The target was a thioredoxin domain-containing protein from leotiomyceta: MPITKYFTLPSSVKELALSPDSKLFIAFISSSDPITKQPWCPDVRDALPHINKAFAGDDAPELAIIEVGQKPEWSNPRNVYRTTWGTKNIPALVRYEQVNGKVTETGRLVEGEILNKKRLLNFIV

The starting design was a 66-residue minibinder: NNQDRTIGGFNPAEFLRYLQRYQELLRAQFEAIQAGKASRRDQREYQEDLRWYQRQLRVYRRVWLN

Predicted starting complex, target first:
Amino acid sequence: MPITKYFTLPSSVKELALSPDSKLFIAFISSSDPITKQPWCPDVRDALPHINKAFAGDDAPELAIIEVGQKPEWSNPRNVYRTTWGTKNIPALVRYEQVNGKVTETGRLVEGEILNKKRLLNFIV
Amino acid sequence: NNQDRTIGGFNPAEFLRYLQRYQELLRAQFEAIQAGKASRRDQREYQEDLRWYQRQLRVYRRVWLN
């Protein structure tokens, strides 16, 4: 599946479009710094190459990349990605599946966990 | 001339609004420190954010204010 940039999240997890036998992965990352044009968070910069490589294959599951905002927006405890989407740390790679007909978070890797190639590959299978 | 230039896709008005939100963040961090409600980690983050804000403000002035 291709990696989707410019994906717009629905207002809640239950509104994610996901078929019963599919997995959807969402990577929550910092937005790009307007000066350097790279994600402002160093941990995000470290993780993105690992994420992109892991999801590059034709058989890779669907991945959506979501920018959580610039640092002021991310630092706000009411940021929608913190509240509605439960993300406390970036980068976060979150897996969603249907469980008993309900779209459910079934796992997540955060920060340095994503840098472990074996752990990352086992996570996305 | 300079007003047509963008930085990372931000026009001058967008970049100024971004800087204003950064300033609001810094003000909140400073108030927490003055109230004795900030951890050591919070205080280090404030100093890092302040240095970053000052860098971005210098870029804004150089590019759009001359």

The site comprised target loop residues D33, P34, I35, T36 and Q70, along with helical residues K71, P72, E73 and S75. The binder faced it with a loop and two helices. All structures and effects on binding were computed predictions, not measurements. Each candidate made one swap in the binder and was compared with the current lead, initially the starting design.

The first candidate, R21K, changed a helix 1 arginine that lay against target P72 and formed a salt bridge with target E73. The swap was predicted to be tolerated, leaving the current lead unchanged. Lysine kept the P72 contact without the salt bridge, suggesting that the charge pair contributed little.

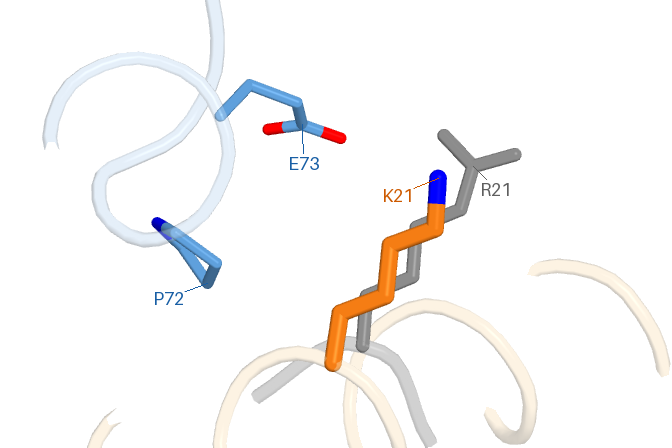
R21K beside target P72 and E73, with the old side chain gray, the new one orange and target residues blue. Here and below, any dashes link polar atoms that lie close in one sampled model; only those that persist from model to model count as bonds in the text.

In helix 2, D49Q replaced an aspartate that rested against target K71 and paired with its charge. The prediction was severely damaging. The candidate could not be placed reliably on the target, probably because a neutral amide could not replace the salt bridge.

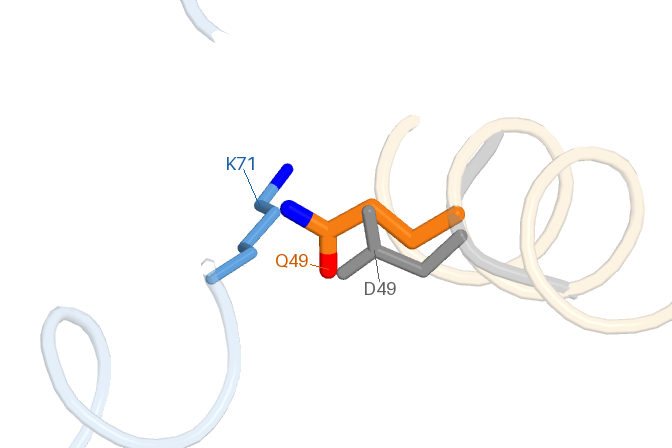
D49Q overlaid on the earlier design's pose, with target K71.

R21T returned to the arginine that touched target P72 and E73. This swap was predicted to be damaging, and the binding mode became uncertain. Short, β-branched threonine may have reached P72 poorly and suited the helix less well than arginine or lysine.

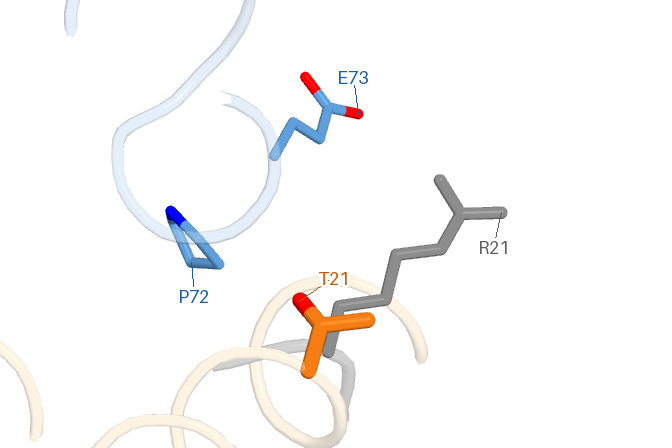
R21T with target P72 and E73.

V59M lengthened a helix 2 side chain in contact with target I35. It was computed to be damaging. No dependable pose emerged to explain why, although compact valine may have fitted there better than flexible methionine.

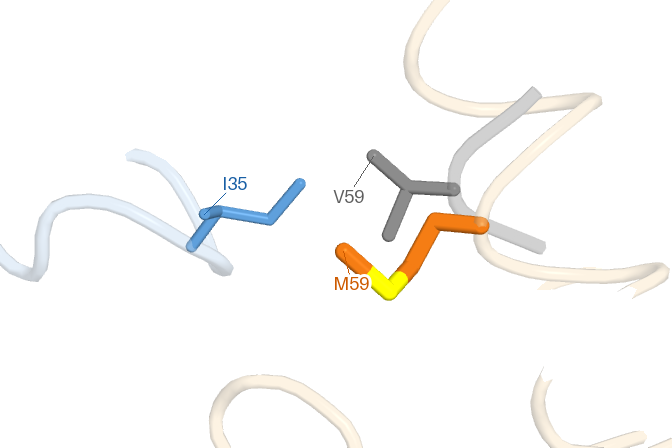
V59M next to target I35.

E45L removed a helix 2 glutamate that formed another salt bridge with target K71. Modelling rated it strongly damaging and left the binder's placement unresolved. As at position 49, the lysine appeared to favor an acidic partner.

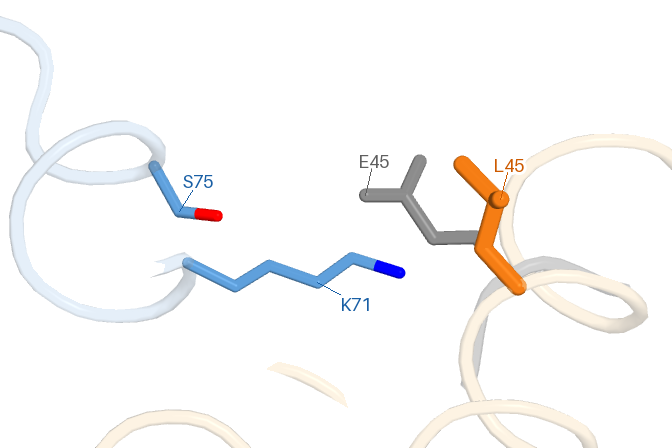
E45L with target K71 and S75.

Y18L exchanged a helix 1 tyrosine that sat against target P34 and Q70. The swap was predicted to be advantageous, and this candidate became the current lead. Leucine kept both contacts, while binder E45 gained packing against target K71 and binder W52 gained a hydrogen bond to target D33. The smaller nonpolar side chain may have let the binder settle more closely.

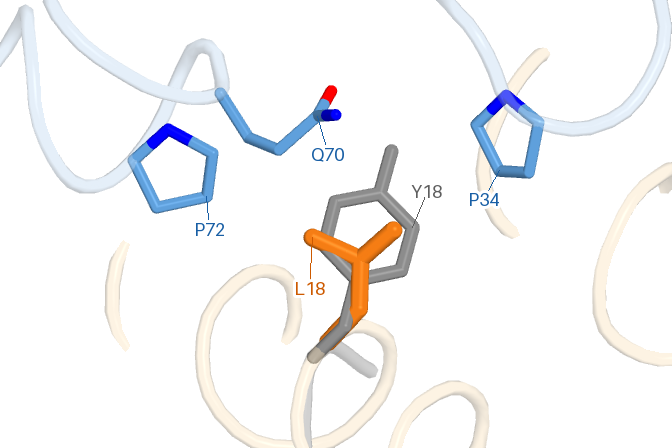
Y18L among target P34, Q70 and P72.

Q56W put tryptophan in place of a helix 2 glutamine that touched target I35. Its predicted effect was damaging. The ring reached both D33 and I35 of the target, but binder W52 lost its hydrogen bond to D33, perhaps because two tryptophans a helical turn apart crowded each other.

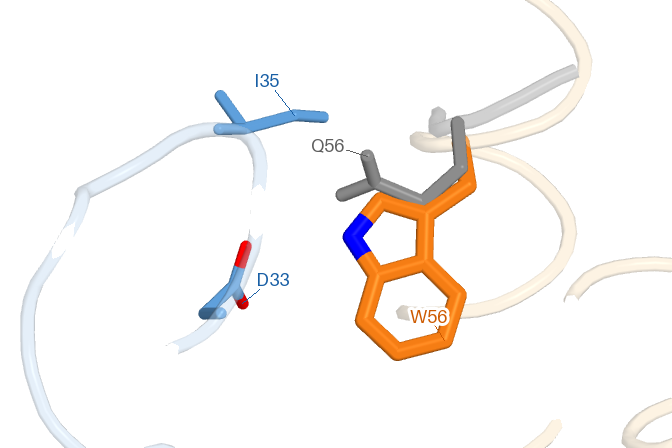
Q56W with target D33 and I35.

L18Q altered the newly installed leucine against target P34 and Q70. It was predicted to be highly damaging, with no trustworthy arrangement of the complex. Glutamine is similar in size to leucine, so its polarity was the likely problem beside the proline ring.

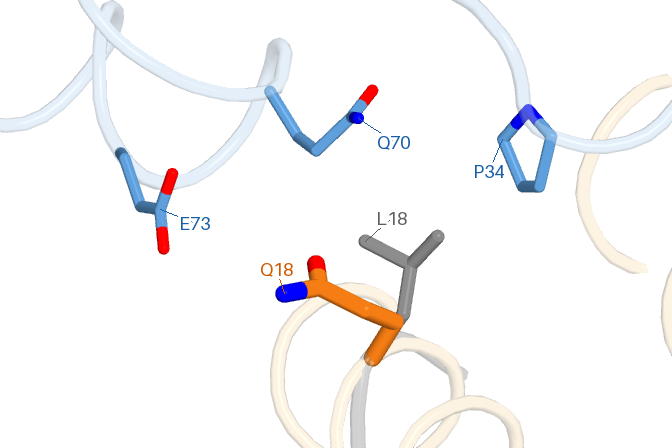
L18Q near target P34, Q70 and E73.

E45A shortened the glutamate that now both packed against target K71 and paired with its charge. The swap was damaging in the prediction. Alanine made no consistent target contact, and a new contact between binder Y22 and K71 apparently did not make up for the lost salt bridge.

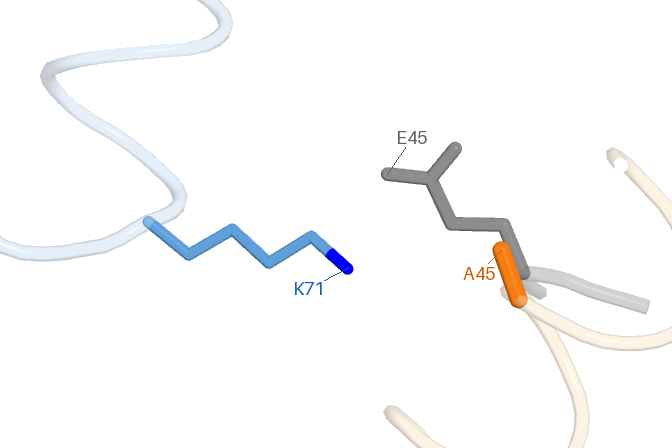
E45A beside target K71.

R21L placed leucine where arginine had touched target P72 and bridged to target E73. Predicted to be advantageous, it joined Y18L in the current lead. Leucine lay against both target residues. Taken with the lysine and threonine results, this suggested that the position needed sufficient nonpolar reach more than a charge.

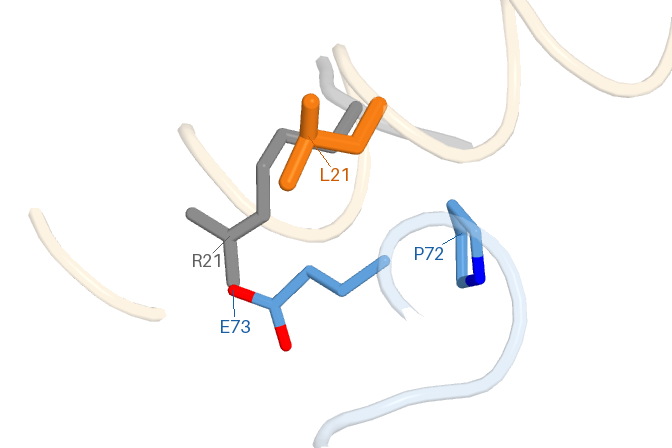
R21L with target P72 and E73.

E45Y substituted an aromatic ring for the glutamate paired with target K71. The computed outcome was damaging, and tyrosine found no lasting partner on the target. Small, aliphatic and aromatic replacements had all fared worse than glutamate, pointing to its negative charge as the useful feature.

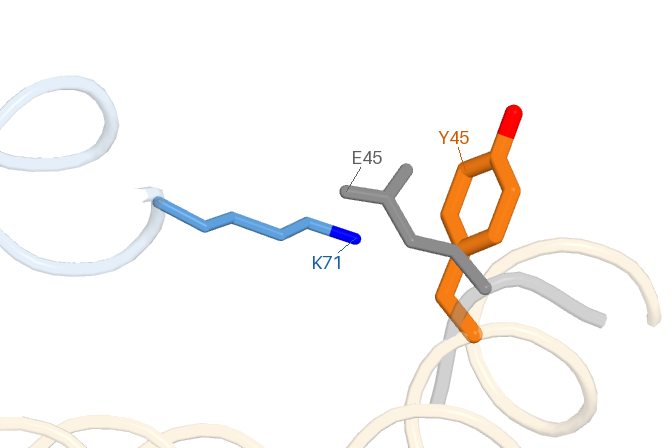
E45Y beside target K71.

In the binder loop, G8V changed a glycine whose backbone was hydrogen-bonded to that of target P34. This was predicted to be severely damaging. The bond disappeared, and valine touched target K37 instead. Glycine permits backbone shapes that valine disfavors, so the swap may have distorted the loop.

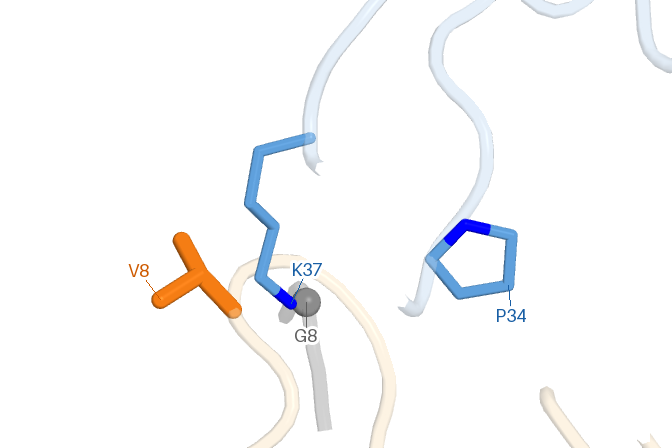
G8V with target P34 and K37.

W52T replaced the helix 2 tryptophan that leaned on target D33 and hydrogen-bonded to it. The swap was predicted to be strongly advantageous and was carried forward with Y18L+R21L. Threonine only grazed D33, but binder F10, Y22 and R55 gained contacts with target Q70, K71 and I35, respectively. Binder G8 lost its backbone bond to target P34, and binder Q56 no longer lay against I35. Removing the bulky ring probably allowed the interface to resettle in a way that outweighed those losses.

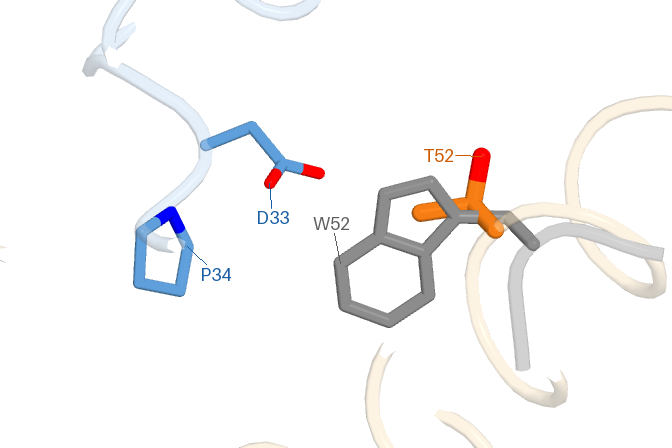
W52T near target D33 and P34.

I7H changed a loop isoleucine that by now only brushed target P34 and I35. Modelling found it damaging. Histidine made similarly faint contacts, while binder F10 lost touch with target Q70, so the effect may have been indirect, through the shape of the loop.

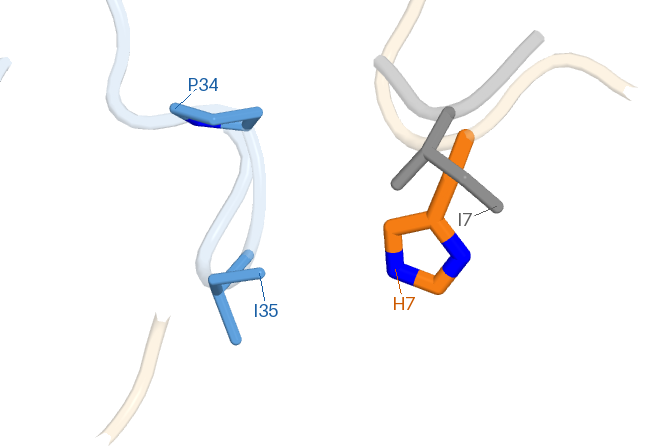
I7H with target P34 and I35.

Q56Y replaced a glutamine that, in the current lead, hydrogen-bonded to target D33. It was predicted to be tolerated, with essentially no change, and was not retained. Tyrosine kept the bond and lay across target D33, P34 and I35. Binder G8 regained its backbone bond to P34, but binder Y22 lost contact with target K71, and these changes may have cancelled out. Unlike tryptophan earlier, this ring had a small neighbor at position 52.

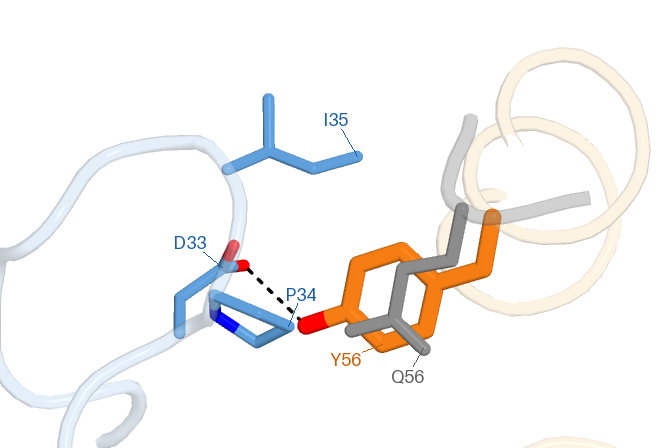
Q56Y among target D33, P34 and I35.

R55K exchanged a helix 2 arginine that formed a salt bridge with target D33 and touched target I35. The predicted effect was neutral, so the current lead stood. Lysine kept only the I35 contact, suggesting that this salt bridge was dispensable.

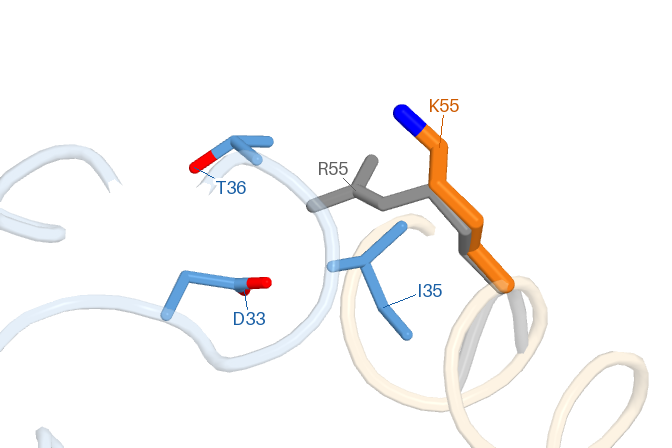
R55K with target D33, I35 and T36.

The best design overall was Y18L+R21L+W52T, which had a confidently modelled interface and ranked far above the start in predicted binding: NNQDRTIGGFNPAEFLRLLQLYQELLRAQFEAIQAGKASRRDQREYQEDLRTYQRQLRVYRRVWLN

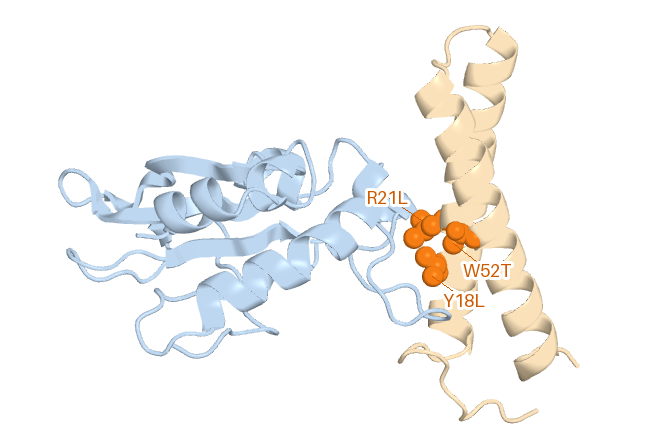
The final complex, with the target pale blue, the binder pale orange and the side chains that differ from the start as orange spheres.

Overall, the predictions favored a binder that covered target P34 and P72 with nonpolar side chains and offered acidic ones to target K71. Binder F10, F15 and L18 gathered around P34, while L21, Y22 and L25 covered P72. Of these positions only 18 and 21 were varied, and leucine was the best residue tried at each. Binder D49 supplied the salt bridge to K71. Glutamate was also preferred at position 45, although it was not among the final design's steady contacts.

Opposite target D33 and I35, the predictions favored small threonine over tryptophan at binder position 52 and valine over methionine at 59. Position 55 accepted arginine or lysine, and position 56 accepted glutamine or tyrosine alongside T52. The predictions argued against removing the acid at 45 or 49, placing glutamine at 18 or threonine at 21, adding tryptophan at 56 beside W52, and altering the binder loop with histidine at 7 or valine at 8.